The target, a carrier domain-containing protein from Actinomycetes, posed a problem of mixed chemistry: an exposed hydrophobic patch bordered by polar loops and charged side chains. A nanobody had to cover that patch while satisfying the hydrogen-bonding groups around it. All structures and outcomes described here were computed, and none was checked by experiment.

Target sequence: MSNDVELEIMRYLESEFEDSGIDRCADIFALGYVNSLFALELVTFVERRFDITIGTDDLDLDNFRSVEAMARLVGTIRAAAGR

Starting nanobody: EVQLLESGGGLVQAGDSLRLSCAASGRTDSIAITGWFRQAPGKEREFVAAIIEVINLKYYADSVKGRFTISRDNAKNTVYLQMNSLKPEDTAIYYCAAVTNTDYINPYDLEDADYWGQGTQVTVSS

Predicted complex (target, then binder):
């Protein structure tokens, strides 16, 4: 389950950054990959692709810093919704 | 350009709450990150909390996580720092800072922010 989520997030980032082999734990903000348009697209991608609602309290950089972090957030939100 | 004006500082007792405001004016649509720093006498300025404006993405210094909350009121171009469970070690001048430039969002750019307020004093007595 979270492995599938990580793979999908990884492929999205690799397509958007035109870069393969991004480490699942790498800080994408510190690496310089994120502009304002991409930040909006990233949150929207995660919500729509995984059919979740990211609430105000979930909008924390620690949840979006890496592929692993975003996959963990998806898992947390799904568990709270009884999935 | 951008001007930042802090308010809401004061003298409170340990355990009290206080809300700081950072009102932005000027070309506020160019702001990418707004945040708070603090500086106690004889110490270096330290990061407290910030918000990446476009997606309201927040981040905090470890020393304030769970006690402080940053938020934004878009209608008023104002960022708030809600400070709960205040401790004497929170005593400092609190500065609002803003980074303009939307090319790439790097949270560490806030340490060299383009714009700074003049600061508001927060004093927490034991």
């Amino acid at each position: 389950m979270s492995n599938d989520v990580e793979l999908e997030i990884m492929r999205y980032l690799e397509s958007e950054f035109e870069d393969s082999g991004i480490d699942r734990c790498a800080d994408i903000f510190a690496l310089g990959y994120v502009n304002s348009l991409f930040a909006l697209e990233l949150v929207t991608f995660v919500e729509r692709r995984f059919d979740i609602t990211i609430g105000t309290d979930d909008l924390d950089l620690d949840n979006f810093r890496s592929v692993e972090a975003m996959a963990r957030l998806v898992g947390t939100i799904r568990a709270a919704a009884g999935r | 350009e951008v001007q930042l004006l802090e308010s809401g500082g004061g003298l409170v007792q340990a355990g009290d709450s206080l809300r700081l405001s950072c009102a932005a004016s000027g070309r506020t649509d160019s702001i990418a990150i707004t945040g708070w720093f603090r500086q106690a006498p004889g110490k270096e300025r330290e990061f407290v909390a910030a918000i990446i404006e476009v997606i309201n993405l927040k981040y905090y210094a470890d020393s304030v996580k769970g006690r402080f909350t940053i938020s934004r009121d878009n209608a008023k171009n104002t960022v708030y720092l809600q400070m709960n469970s205040l401790k004497p070690e929170d005593t400092a001048i609190y500065y609002c800072a803003a980074v303009t430039n939307t090319d790439y969002i790097n949270p560490y750019d806030l340490e060299d922010a383009d714009y700074w307020g003049q600061g508001t004093q927060v004093t927490v007595s034991s």

Residues were numbered sequentially along each chain, not by an antibody scheme. Initially, binder CDR2 covered target A39, L40 and L59 to L61, while CDR3 met target F29 and Y33 to N35. Every swap was made in the binder, on the running best, and only improvements were carried forward.

## Mutant 1: I105V

With I105V, the binder was predicted to underperform the starting design. In CDR3, valine kept the backbone hydrogen bond to target V34 but lost isoleucine's contacts with F29 and N35, suggesting that it was too short.

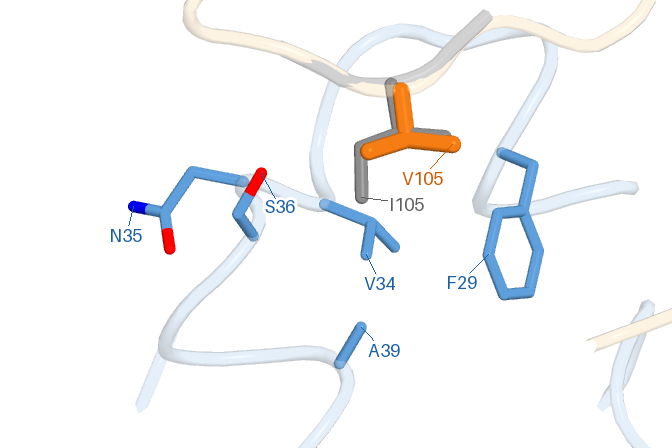
I105V near target F29, V34 and N35, with the old side chain gray, the new orange and target residues blue. In every panel, a dashed line is a polar contact in that particular model; the text follows the consensus of the predictions, so the two can differ.

## Mutant 2: I55L

With I55L, the modelled binder held the target less firmly. This CDR2 position still touched target A39 and L40 and now reached V43, but binder K58 lost its hydrogen bond to the target T56 backbone. Leucine's different branching may have displaced the loop.

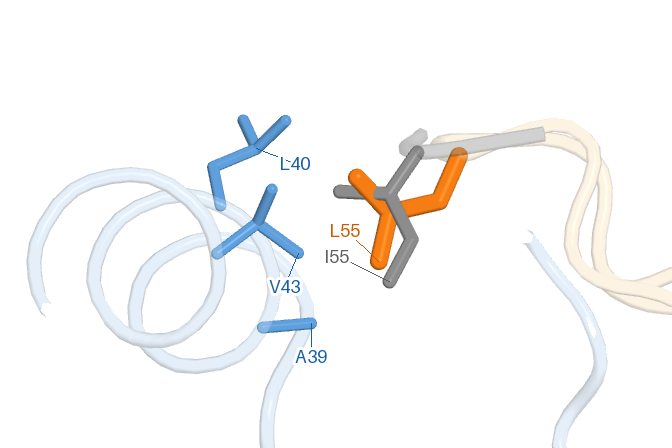
I55L beside target A39, L40 and V43.

## Mutant 3: L57F

When L57F was introduced, the predicted complex was weaker. The CDR2 leucine had nestled among target F29, L59, D60, L61 and F64; phenylalanine traded D60 for V43. Binder V54, K58 and Y104 also lost contacts, as though the ring had forced a rearrangement.

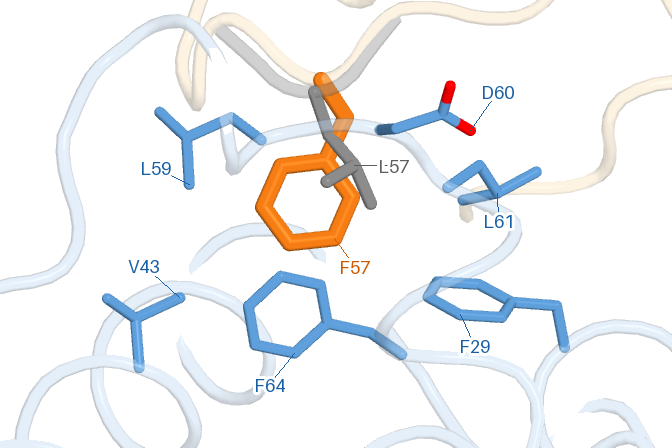
L57F among target F29, V43, L61 and F64.

## Mutant 4: P107W

With P107W, the modelled complex seemed more loosely bound. Tryptophan touched target F29 and L61 as the CDR3 proline had, but binder I105 left F29 and I55 left A39. Its bulk probably pushed the loops aside.

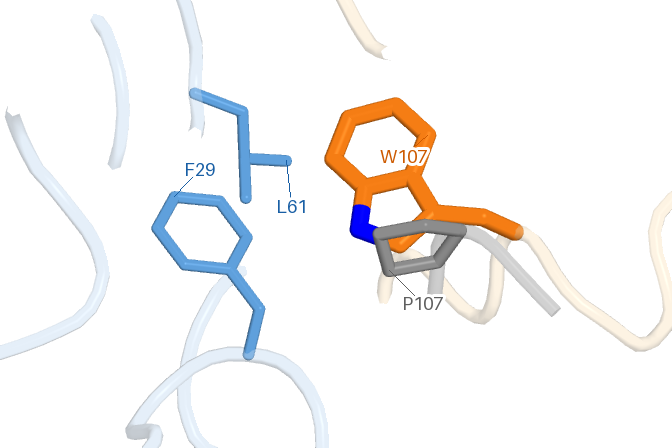
P107W beside target F29 and L61.

## Mutant 5: I52N

I52N was expected to leave the binder far behind the running best, and no reliable binding arrangement emerged. The CDR2 isoleucine had only grazed target F29 and L61, so it may have mattered more as a hydrophobic support for the loop.

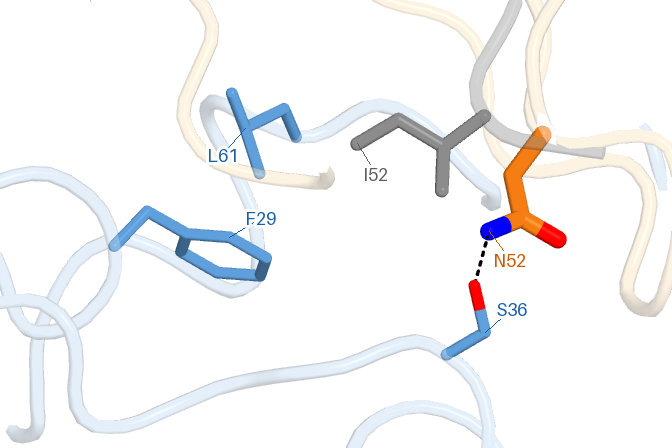
I52N near target F29, S36 and L61.

## Mutant 6: I55V, K58R, Y108E

With I55V, K58R and Y108E, the binder held the target about as firmly in the model. Valine added target V43, arginine kept lysine's hydrogen bonds, and CDR3 position 108 still lacked a steady partner. Binder L57 lost target F29, so gains and losses may have cancelled.

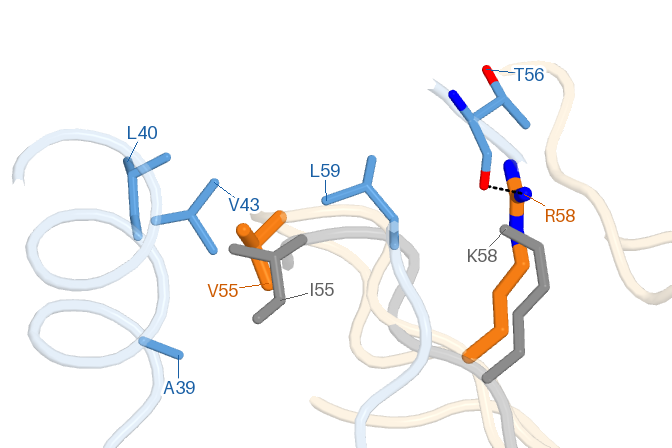
K58R and I55V near target L40, V43, T56 and L59.

## Mutant 7: I52V, T102V, I105T

When I52V, T102V and I105T were introduced, the predicted complex was much weaker, with an uncertain geometry. Binder I52 and T102 had made only glancing contacts, whereas I105 had rested against target F29. Shorter, polar threonine was a plausible but unisolated cause.

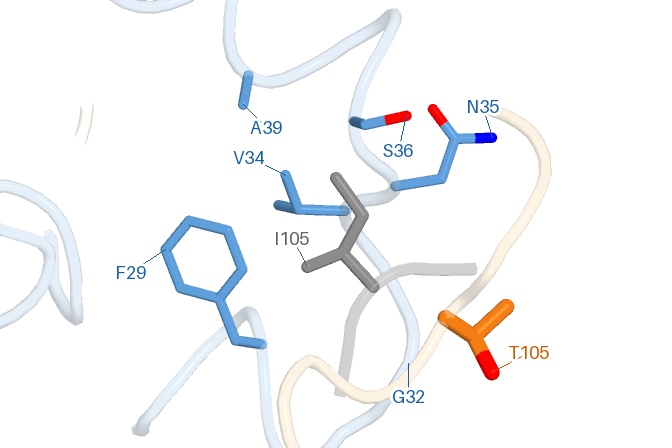
I105T near target F29, V34 and N35.

## Mutant 8: Y59K, T102S, Y104D

With Y59K, T102S and Y104D, the computed complex seemed looser. Lysine kept target L61 but brought positive charge near target R65. In CDR3, serine lost a faint contact with target S36, and aspartate gave up Y33 and only brushed N35. Repulsion and lost packing could both have contributed.

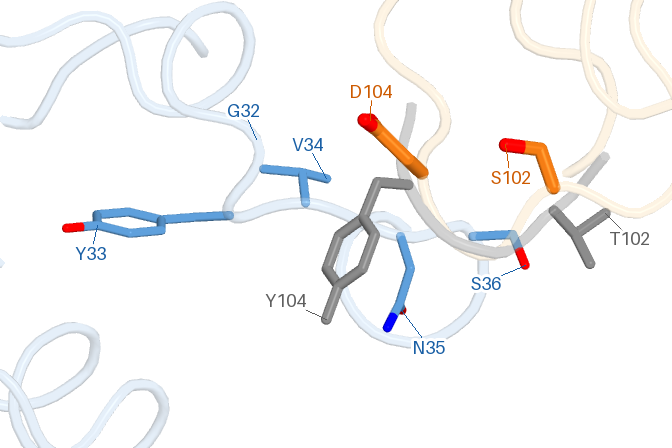
Y104D and T102S near target Y33, N35 and S36.

## Mutant 9: I55V, K58T, T102D

With I55V, K58T and T102D, the binder was predicted to outbind the running best, and this mutant replaced it. Valine exchanged target A39 for V43. Threonine kept the backbone pairing with target L59 and L61, trading the hydrogen bond to T56 for another to L59.

Where T102 had skimmed target S36, aspartate hydrogen-bonded to its side chain and backbone. A carboxylate suits such a helix start, where backbone NH groups lack partners. Binder framework residue K65 also gained a salt bridge to target D60, although L57 lost target F29. No swap could be credited alone.

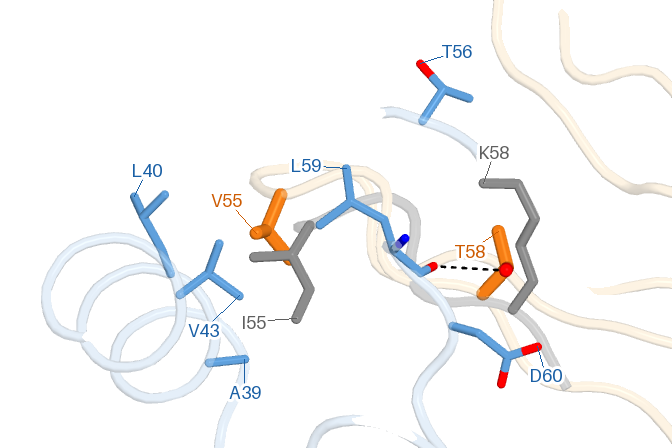
K58T and I55V near target L40, V43, T56 and L59.

## Mutant 10: N101E, Y104P, I105V

With N101E, Y104P and I105V, the predicted hold was far less firm, and the binder could not be placed reliably. Binder N101 had lacked a steady partner, while Y104 had touched target G32 and I105 had met F29, V34 and N35. Proline may have distorted CDR3, compounding a valine already unfavorable alone.

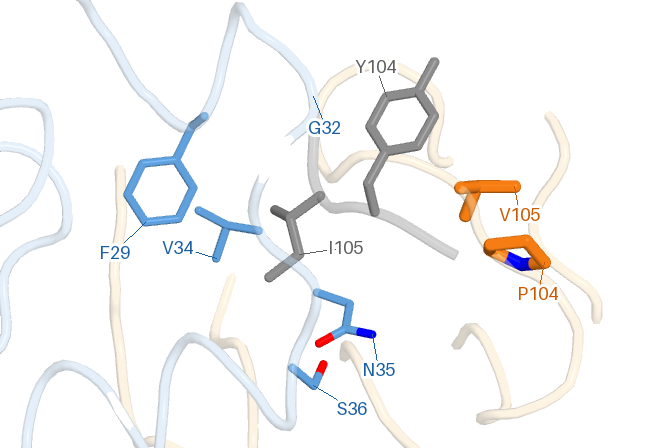
I105V and Y104P laid onto the earlier design's pose, near target F29, G32 and V34.

## Mutant 11: D109G

When D109G was introduced, the modelled complex was tighter, and it became the running best. Neither residue at this CDR3 position touched the target steadily. Binder L57 regained target F29, P107 shifted from target L61 to A30, and Y108 lost a hydrogen bond to target R65. Glycine may have let the loop settle differently.

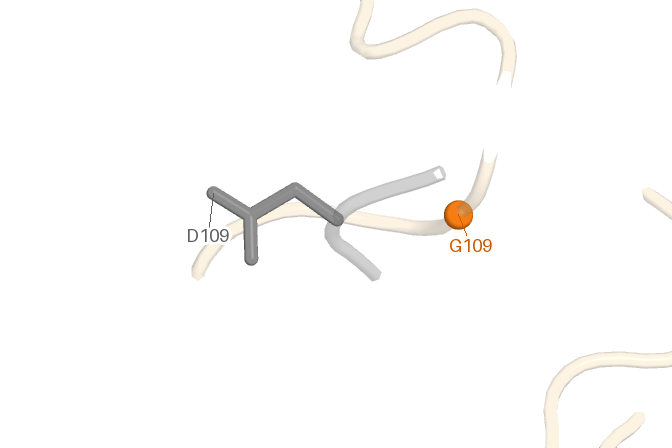
D109G, with no target residue close enough to be drawn.

## Mutant 12: I52L, L57I, Y108L

With I52L, L57I and Y108L, the predicted complex seemed far looser, and its arrangement was doubtful. Binder I52 had touched target S36, L57 had filled the hydrophobic patch, and Y108 had been peripheral. All stayed hydrophobic, which pointed to shape as the difficulty.

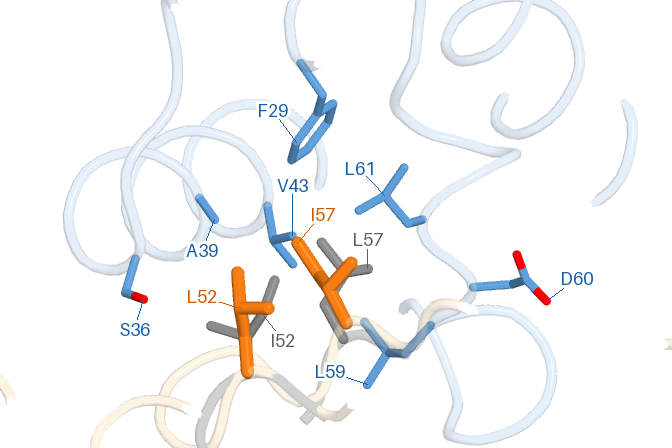
L57I and I52L laid onto the earlier design's pose, near target F29, S36 and L61.

## Mutant 13: Y104I

With Y104I, the binder was expected to fall far short of the running best. Isoleucine touched target G32 as tyrosine had, while binder Y108 gained target A30 and R65 at the expense of P107's contact with A30. These shifts did not explain so large a loss.

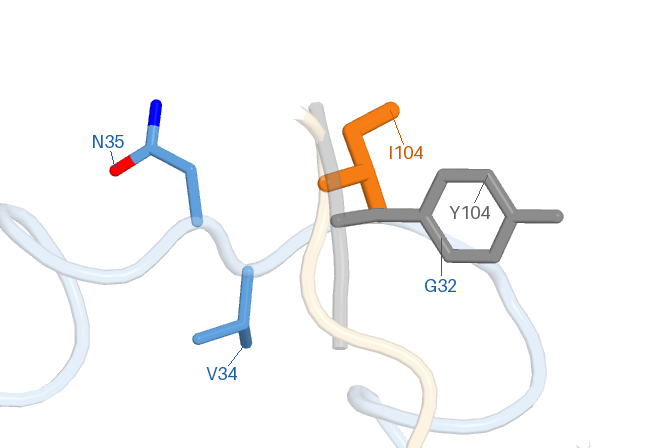
Y104I near target G32, V34 and N35.

## Mutant 14: I33V

With I33V, the modelled grip on the target was essentially unchanged. Either side chain at this CDR1 position only brushed target S36, and binder I105 losing side-chain contact with target V34 apparently cost little.

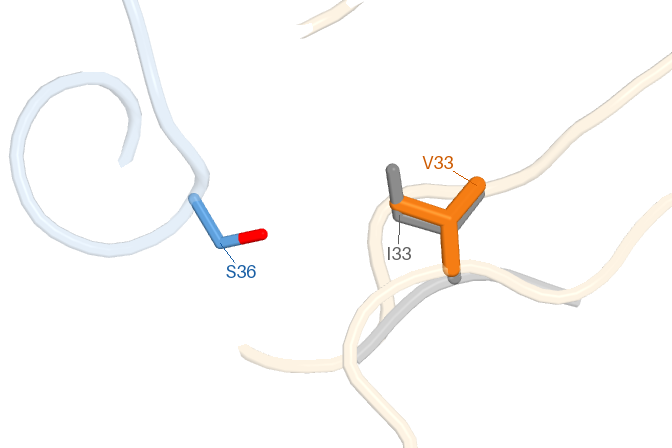
I33V near target S36.

## Mutant 15: L57I, T58N, D102G

When L57I, T58N and D102G were introduced, the computed complex was much weaker. Asparagine preserved threonine's hydrogen bonds, but isoleucine missed target F29 and glycine abandoned target S36. Those losses were the likeliest causes, despite new contacts elsewhere.

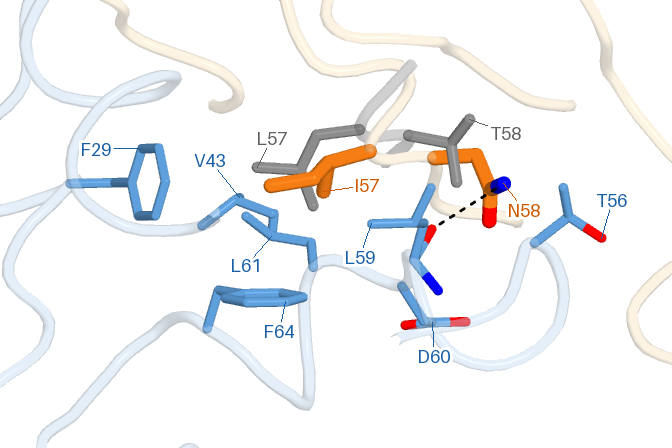
L57I and T58N near target F29, L59 and L61.

## Mutant 16: Y59N

With Y59N, the complex seemed more loosely bound in the model. Asparagine kept this CDR2 position's contact with target L61 and hydrogen-bonded to R65, while binder P107 lost target A30. An exposed hydrogen bond probably could not replace the ring's cover of L61.

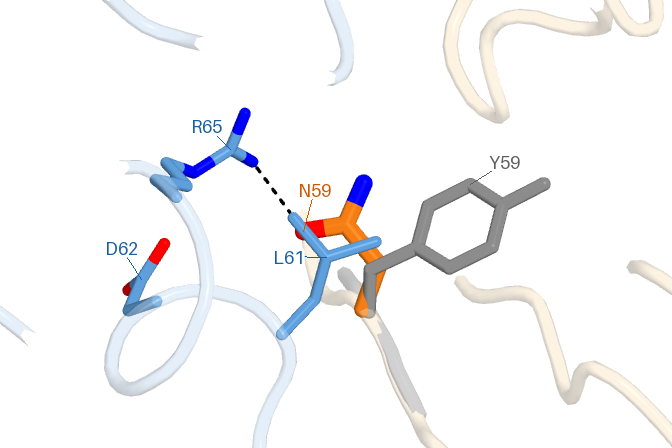
Y59N beside target L61, D62 and R65.

## Mutant 17: I52A, D103R, Y108T

With I52A, D103R and Y108T, the binder was predicted to trail the running best badly, without a dependable pose. Binder D103 had only grazed target N35, and Y108 target D27, A30 and R65. Truncating I52 was a suspect, as every mutant altering it had fared similarly.

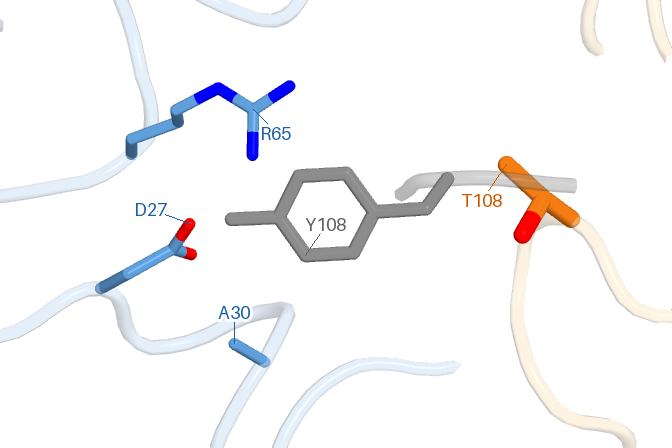
Y108T laid onto the earlier design's pose, near target D27, A30 and R65.

## Mutant 18: L57N

With L57N, the predicted hold was far weaker, and no trustworthy placement was found. Leucine had lain against target F29, L61 and F64, where a polar amide would probably shed water without finding hydrogen-bond partners.

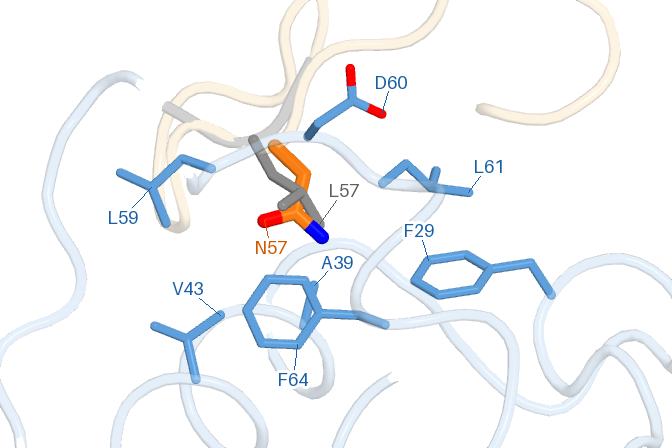
L57N laid onto the earlier design's pose, among target F29, L61 and F64.

## Mutant 19: N56D, P107H, Y108W

When N56D, P107H and Y108W were introduced, the modelled complex was much weaker and its structure uncertain. Binder N56 in CDR2 had only skimmed target L59, while P107 had rested on target F29 and A30. Larger rings may have crowded CDR3, but the effects could not be separated.

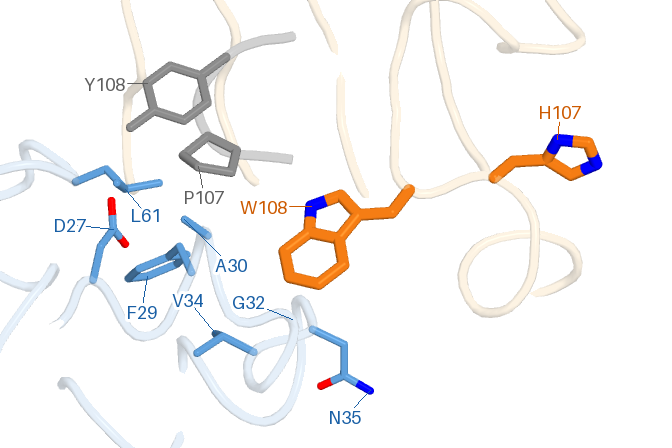
Y108W and P107H laid onto the earlier design's pose, near target F29, A30 and R65.

## Interface requirements

The best design overall was mutant 11, carrying I55V, K58T, T102D and D109G. It was predicted to bind far better than the start, with a confidently modelled interface.

Final sequence: EVQLLESGGGLVQAGDSLRLSCAASGRTDSIAITGWFRQAPGKEREFVAAIIEVVNLTYYADSVKGRFTISRDNAKNTVYLQMNSLKPEDTAIYYCAAVTNDDYINPYGLEDADYWGQGTQVTVSS

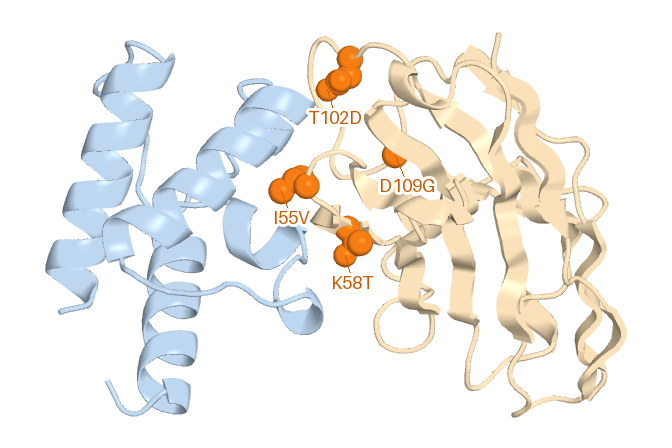
The whole final complex, with the target pale blue, the binder pale orange and side chains differing from the start as orange spheres.

The predictions favored closely fitted hydrophobic side chains on the binder: L57 among target F29, L61 and F64, I105 and compact P107 against F29, V54 and V55 along the L40 helix, and aromatic Y59 over L61. Binder I52 and Y104 were best retained despite their modest contacts.

Around this core, the favored design paired the backbone of binder T58 with target L59 and L61, offered D102 to target S36 and K65 to target D62, and had glycine at binder position 109. The predictions argued against polar or bulkier residues at binder position 57, a large ring at 107, shortening 105, and possibly positive charge near target R65. Added contacts alone did not ensure tighter predicted binding.